# Nanobody substitutions against a DUF309 protein

The binder covers a mostly helical surface on a DUF309 domain-containing protein from Planctomycetota, where aromatic and charged side chains lie beside the target's C-terminal tail. All structures and effects on binding here are computed, not measured.

Target sequence: MPEDPRYLHGISLFNEQYFFDAHDSWEDLWADTRDGDRQFYQALINAAVALYHWRNDNKKGARHVYSYFTERAPRYPSWHHGLNLGKLRDEMAALFARLEADVFEAAAVPKLETEGLEIPEAKPHEEM

Starting nanobody: EVQLVESGGGLVQPGGSLRLSCTASGMIRGIIAMGWYRQAPGNQRELAATIDFGGITDYADSVKGRFTISRDKNTVYLQMNSLKPEDTAVYYCHLRLRRSVDSSADYWGQGTQVTVSS

Predicted structure:
Amino acid sequence: MPEDPRYLHGISLFNEQYFFDAHDSWEDLWADTRDGDRQFYQALINAAVALYHWRNDNKKGARHVYSYFTERAPRYPSWHHGLNLGKLRDEMAALFARLEADVFEAAAVPKLETEGLEIPEAKPHEEM
Amino acid sequence: EVQLVESGGGLVQPGGSLRLSCTASGMIRGIIAMGWYRQAPGNQRELAATIDFGGITDYADSVKGRFTISRDKNTVYLQMNSLKPEDTAVYYCHLRLRRSVDSSADYWGQGTQVTVSS
Repeated sequence: MPEDPRYLHGISLFNEQYFFDAHDSWEDLWADTRDGDRQFYQALINAAVALYHWRNDNKKGARHVYSYFTERAPRYPSWHHGLNLGKLRDEMAALFARLEADVFEAAAVPKLETEGLEIPEAKPHEEM
Repeated sequence: EVQLVESGGGLVQPGGSLRLSCTASGMIRGIIAMGWYRQAPGNQRELAATIDFGGITDYADSVKGRFTISRDKNTVYLQMNSLKPEDTAVYYCHLRLRRSVDSSADYWGQGTQVTVSS
């Protein structure tokens, strides 16, 4: 089965570090999800929101949301829906271990590794 | 355009409660945060409470434990319990909207008067 376009677009947005837009795309999908993947999408949302907060100098918020990611992400296999969740978990853990001591560095942010997915171009929403 | 409409202010006795609400209307996409600021006569406007798109709340020390902020879509609420005369102020609704990938804009309501007096 092809993956939902909102899932794929969220991956593209996350990898371009459009964290609010990634969260928005995945939240739209999450709202329509009633099966066991509901919390998988929520974990991805948590990763994006935590990084958004850190980039915007809200370390307290980043820490708080990251804790939700650490609770949800381990419930799923390392590879799930063509995404290397295990790699994301490890990289987020390494990154957030430095939260209190470091400033946000875009170059240190994880890129989502995928297999067998056709990732679309990132098209963040622009406001007028 | 974006409009913010506050309601729920008024006169209340010390120890009483009020519930403020504020609804954002217009082209509302990408709410980053909503909240409440207050300004008493002769004072600077100060944060009372804020809630962001991740559900993270922040409160002024002077209102912690007495005020509770919550949000439902485009409407933010402030439940104010155990009100004191020093809570008397004009309460302004605040909205932060995402404008572009890396920028935002702030919007303010016209304010609603809260008066706590015996």

Numbering is sequential along each chain, with no antibody scheme. Each variant is made from the running best, initially the starting nanobody, and compared with it.

## 1. Positions 98 and 102

With lysine in place of Arg98 and tryptophan in place of Asp102, both in CDR3, the variant is predicted to perform worse than the running best. Arg98 rests on the target's Phe20, forms a salt bridge with Asp21 and hydrogen-bonds to the His125 backbone. Asp102 pairs with the target's Arg55. The variant cannot be placed reliably, so neither substitution can be singled out.

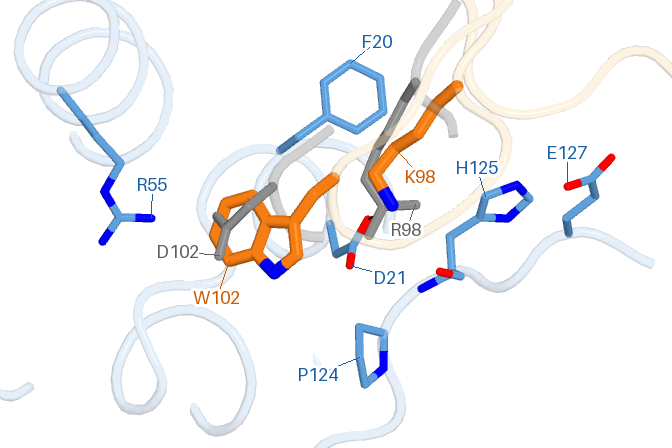
Lysine in place of Arg98 and tryptophan in place of Asp102 near target Phe20, Asp21, Arg55 and His125, with old side chains gray, new ones orange and target residues blue. The close-ups each come from a single predicted structure, whose polar contacts are dashed; a bond that most other predictions lack is treated as absent in the text.

## 2. Positions 99 and 100

Valine in place of Arg99 and arginine in place of Ser100 leave predicted binding about where it was. The old CDR3 residues only graze the target's Glu127, and the new ones graze Glu126. The binder's Arg29 gains contact with the target's Met128, but the running best is unchanged.

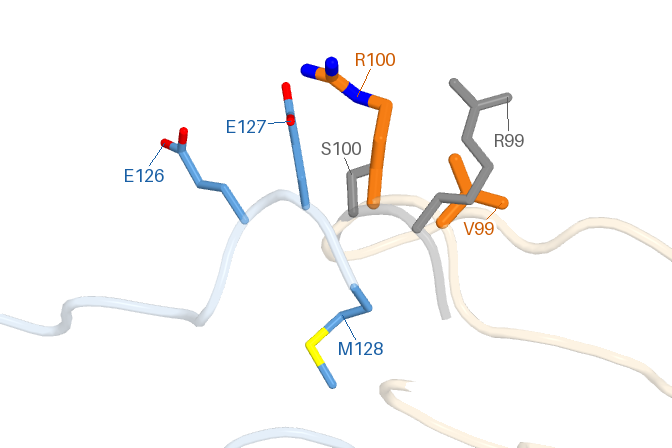
Valine in place of Arg99 and arginine in place of Ser100, with target Glu126, Glu127 and Met128.

## 3. Position 53

Under tyrosine in place of Phe53, modelled binding is severely impaired. This CDR2 phenylalanine nestles among the target's Phe20, His23, Val49 and Tyr52. The variant's placement is uncertain, but the added hydroxyl plausibly lacks room or a hydrogen-bond partner in this largely nonpolar site.

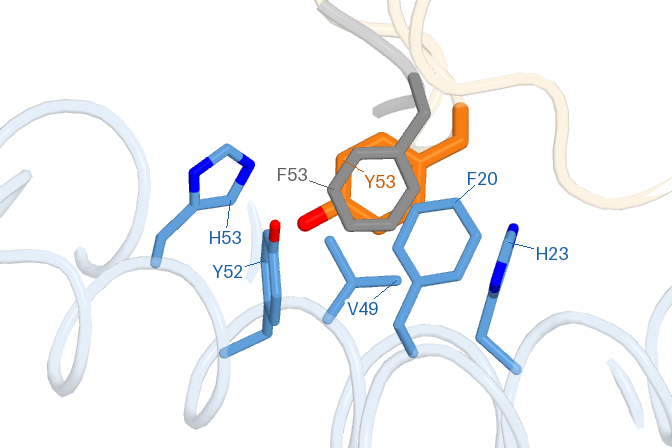
Tyrosine in place of Phe53, with target Phe20, His23, Val49 and Tyr52.

## 4. Positions 53 and 56

Here the variant has threonine in place of Phe53 and leucine in place of Ile56, and predicted binding is diminished. Ile56, also in CDR2, lies against the target's His64 and Val65. No dependable pose emerges. Threonine probably fills little of the space the ring occupied, though the leucine may also contribute.

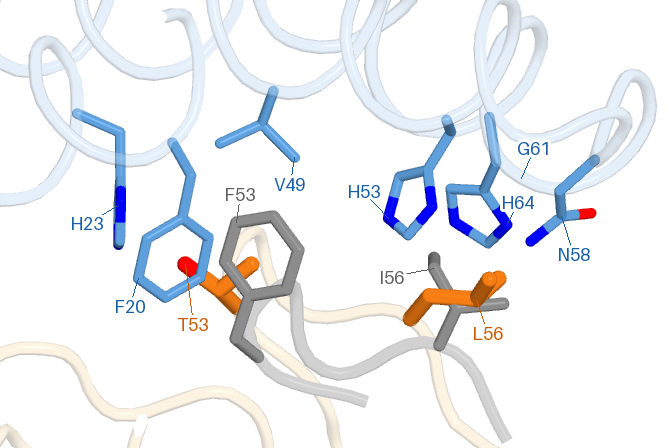
Threonine in place of Phe53 and leucine in place of Ile56, with target Phe20, His23, Val49 and His64.

## 5. Position 53

With methionine in place of Phe53, computed binding falls, and the new contacts are uncertain. Methionine is nonpolar but flexible and has no flat face. Together with the tyrosine result, this suggests that the site prefers a plain aromatic ring.

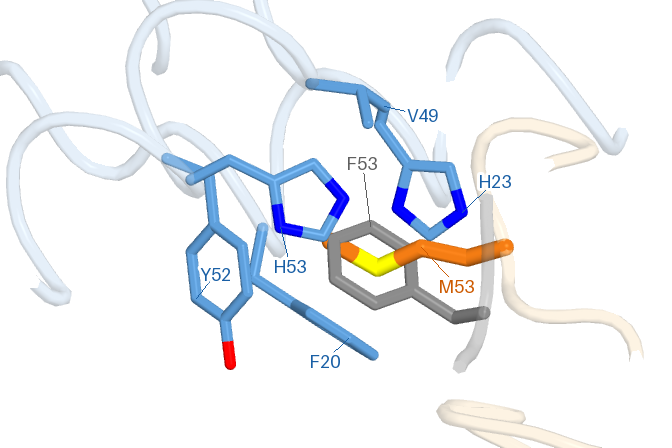
Methionine in place of Phe53, with target Phe20, His23, Val49 and Tyr52.

## 6. Positions 54 and 98

The form with aspartate in place of Gly54 and methionine in place of Arg98 is expected to perform worse than the running best. Gly54 in CDR2 just reaches the target's Val49, so aspartate could put a charge beside nonpolar surface. Methionine cannot reproduce arginine's salt bridge with the target's Asp21. With the pose unresolved, either could be responsible.

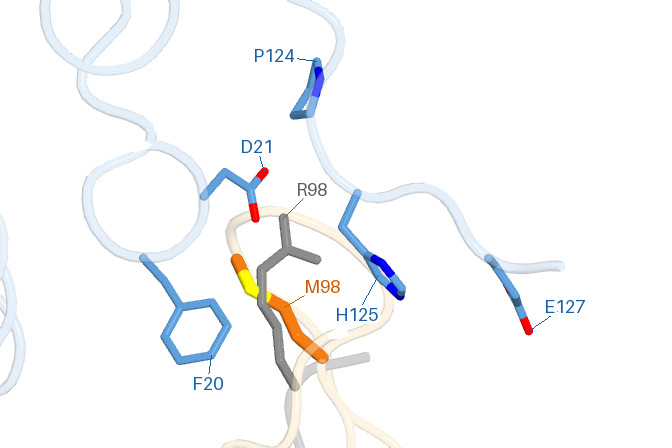
Methionine in place of Arg98, with target Phe20, Asp21 and His125.

## 7. Position 102

Threonine in place of Asp102 moves predicted binding neither up nor down appreciably. The salt bridge to the target's Arg55 disappears, and threonine finds no lasting partner. The bridge seems to add little, as is common for ion pairs exposed to water. The starting nanobody remains the running best.

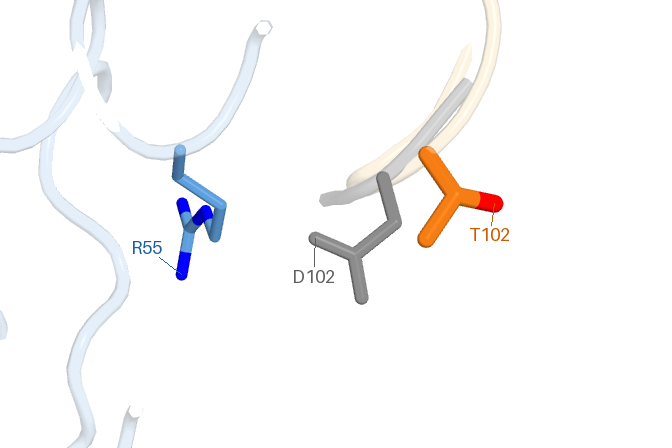
Threonine in place of Asp102, with target Arg55.

## 8. Positions 29 and 31

Under glutamate in place of Arg29 and tryptophan in place of Ile31, both in CDR1, predicted binding is strongly impaired. Arg29 forms a salt bridge with the target's Glu127, while Ile31 brushes Phe20. Repulsion from the acidic tail or crowding by tryptophan could explain the drop, but the variant's placement is too doubtful to tell.

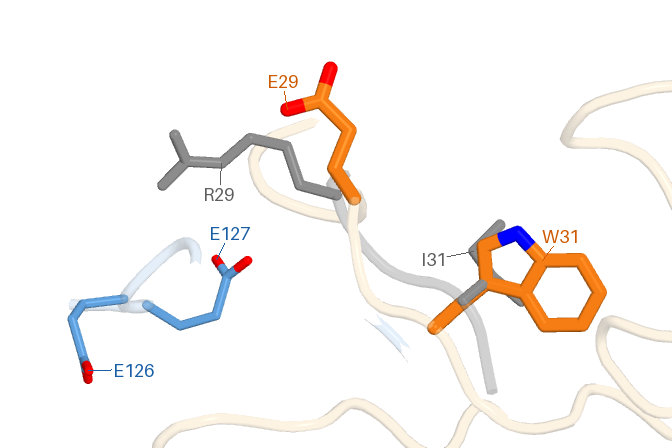
Glutamate in place of Arg29 and tryptophan in place of Ile31, laid onto the earlier design's pose, with target Glu126 and Glu127.

## 9. Positions 30 and 52

This variant has tyrosine in place of Gly30 and histidine in place of Asp52, and modelled binding is enhanced. Glycine in CDR1 hardly reaches the target's Phe20, whereas tyrosine lies against Phe20, Asp24 and His125 and hydrogen-bonds to His125. In CDR2, histidine keeps aspartate's packing against the target's His53 but loses the hydrogen bond.

Elsewhere, the binder's Arg98 gains packing with His125, Ile56 loses the target's His64, and Asp102 loses its salt bridge. Framework Lys64 comes near the like-charged Lys60 of the target. The tyrosine's added surface is a plausible source of the gain, though neither substitution is tested alone. Both are carried forward.

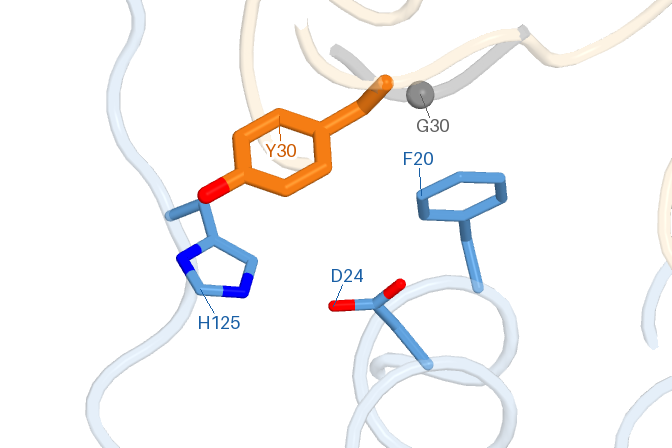
Tyrosine in place of Gly30, with target Phe20, Asp24 and His125.

## 10. Positions 98 and 101

With lysine in place of Arg98 and serine in place of Val101, predicted binding falls. Lysine keeps the contact with the target's Phe20 and the bridge to Asp21, but loses both packing and hydrogen bonding with His125. Serine, like valine, touches the target's Tyr18 and Pro124, though with less nonpolar surface. Charge alone may not replace arginine's broad guanidinium group, but serine could share the cost.

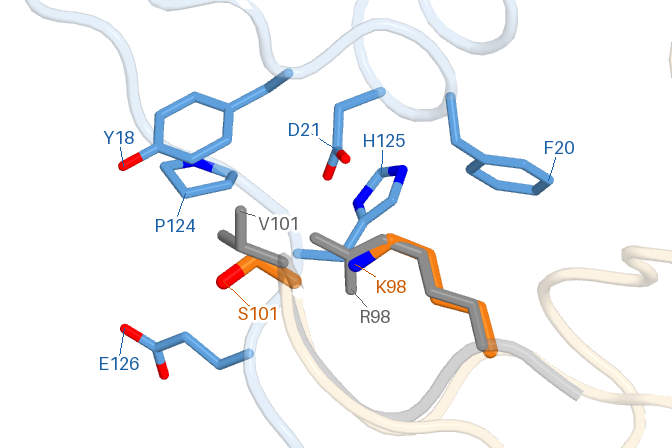
Lysine in place of Arg98 and serine in place of Val101, with target Tyr18, Phe20, Asp21, Pro124 and His125.

## 11. Position 102

The form with tyrosine in place of Asp102 is predicted to perform better than the running best. Aspartate by now has no steady partner, and tyrosine only skims the target's Tyr18, so the contacts explain little of the gain. Tyr102 is carried forward.

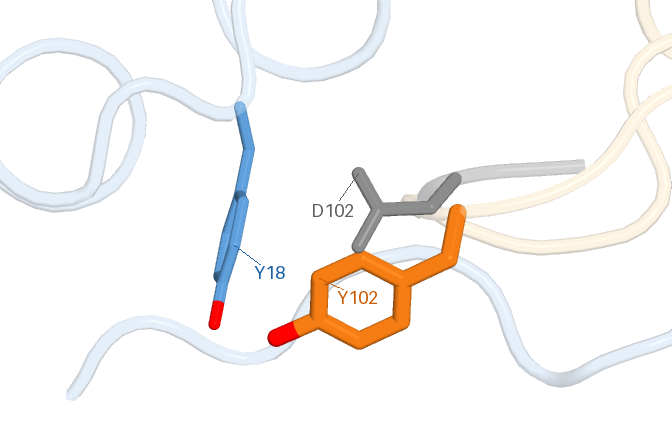
Tyrosine in place of Asp102, with target Tyr18.

## 12. Position 99

Valine in place of Arg99 sends computed binding upward. Both residues make the same backbone-to-backbone hydrogen bond with the target's Met128, which the binder's Arg29 and Tyr30 stop touching. The contacts do not explain the improvement. Valine may favor an extended backbone, although it brought no gain alongside Arg100 in the starting design. Val99 joins the running best.

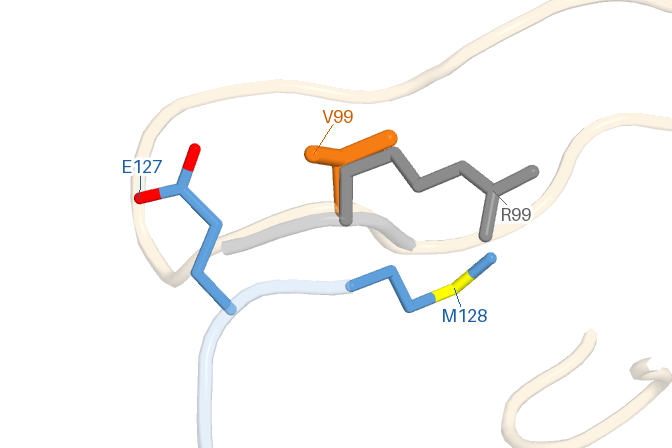
Valine in place of Arg99, with target Glu127 and Met128.

## 13. Positions 31 and 58

Under methionine in place of Ile31 and leucine in place of Asp58, predicted binding is greatly impaired. The binder adopts a different pose. Asp58 in CDR2 forms a salt bridge with the target's Lys60, whereas leucine sits against Pro5 and Arg6. Position 31 trades a faint contact with the target's Phe20 for one with His125. Losing the bridge may help displace the binder, but the substitutions are not separated.

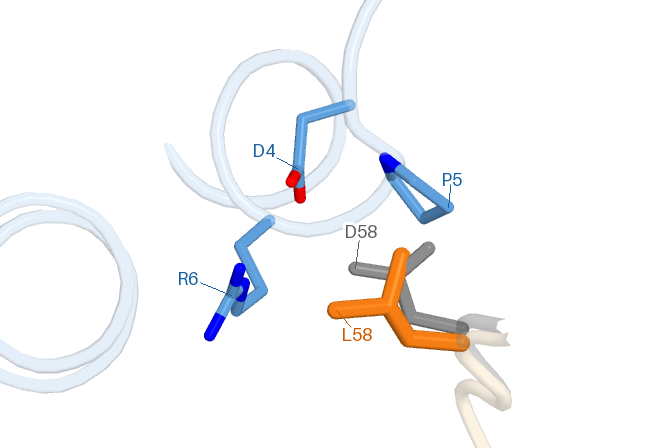
Leucine in place of Asp58, with the old binder laid onto the new pose and target Asp4, Pro5 and Arg6 drawn.

## 14. Position 98

Here phenylalanine in place of Arg98 is examined, and modelled binding is sharply diminished. The variant has no trustworthy pose. A phenyl ring can neither pair with the target's Asp21 nor hydrogen-bond to the His125 backbone. This lone substitution supports the inference that the site needs arginine's combination of reach, charge and hydrogen-bond donors.

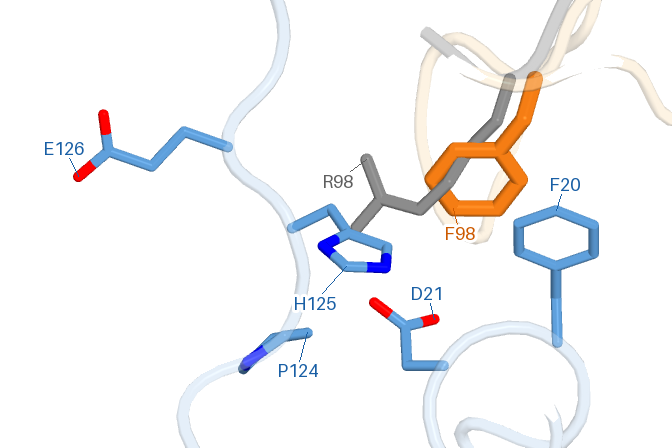
Phenylalanine in place of Arg98, with target Phe20, Asp21 and His125.

## 15. Position 58

With glutamate in place of Asp58, predicted binding stays about level. The longer acid exchanges the salt bridge with the target's Lys60 for a hydrogen bond to the target's Asn58, and the binder's Tyr102 settles against Tyr18. That particular bridge therefore appears replaceable. The running best keeps aspartate.

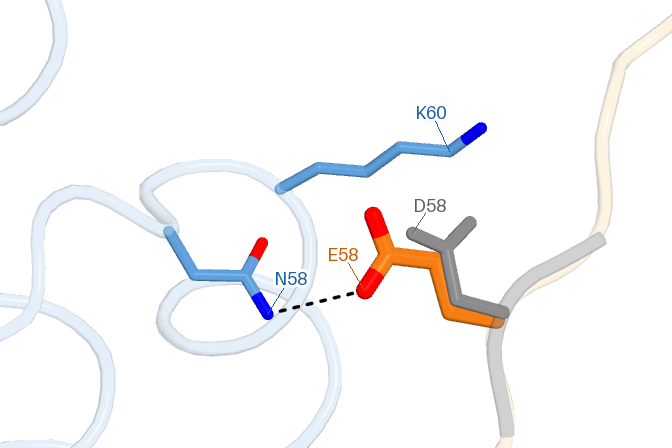
Glutamate in place of Asp58, with target Asn58 and Lys60.

## What this target wants

The best design overall is variant 12, carrying Tyr30, His52, Val99 and Tyr102. It is predicted to bind far better than the start, with moderate confidence in the modelled interface.

Final nanobody: EVQLVESGGGLVQPGGSLRLSCTASGMIRYIIAMGWYRQAPGNQRELAATIHFGGITDYADSVKGRFTISRDKNTVYLQMNSLKPEDTAVYYCHLRLRVSVYSSADYWGQGTQVTVSS

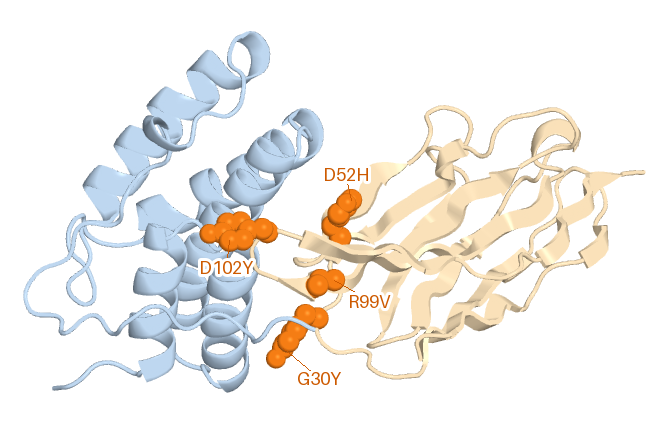
The final complex, with the target pale blue, the binder pale orange and side chains that differ from the start as orange spheres.

The predictions favor a binder built around the target's Phe20, which binder residues Tyr30, Ile32, Phe53 and Arg98 all touch. Position 53 suits phenylalanine, whose ring also meets the target's His23, Val49 and Tyr52. Position 98 suits arginine, linking the target's Asp21 and His125. Tyrosine at 30, introduced with histidine at 52, adds packing and hydrogen bonding at His125.

Around this core, the binder's Ile56 covers the target's Val65 and Tyr68, and Val101 covers Tyr18 and Pro124. Valine at 99, whose backbone pairs with the target's tail, and tyrosine at 102 are favored for unclear reasons. Either acid serves at 58.

The predictions argue against replacing Phe53 or Arg98, even with close chemical relatives. With less certainty, because they come only in pairs, they also discourage reversing the charge at 29, replacing Ile31, adding an acid at 54 and making 58 nonpolar.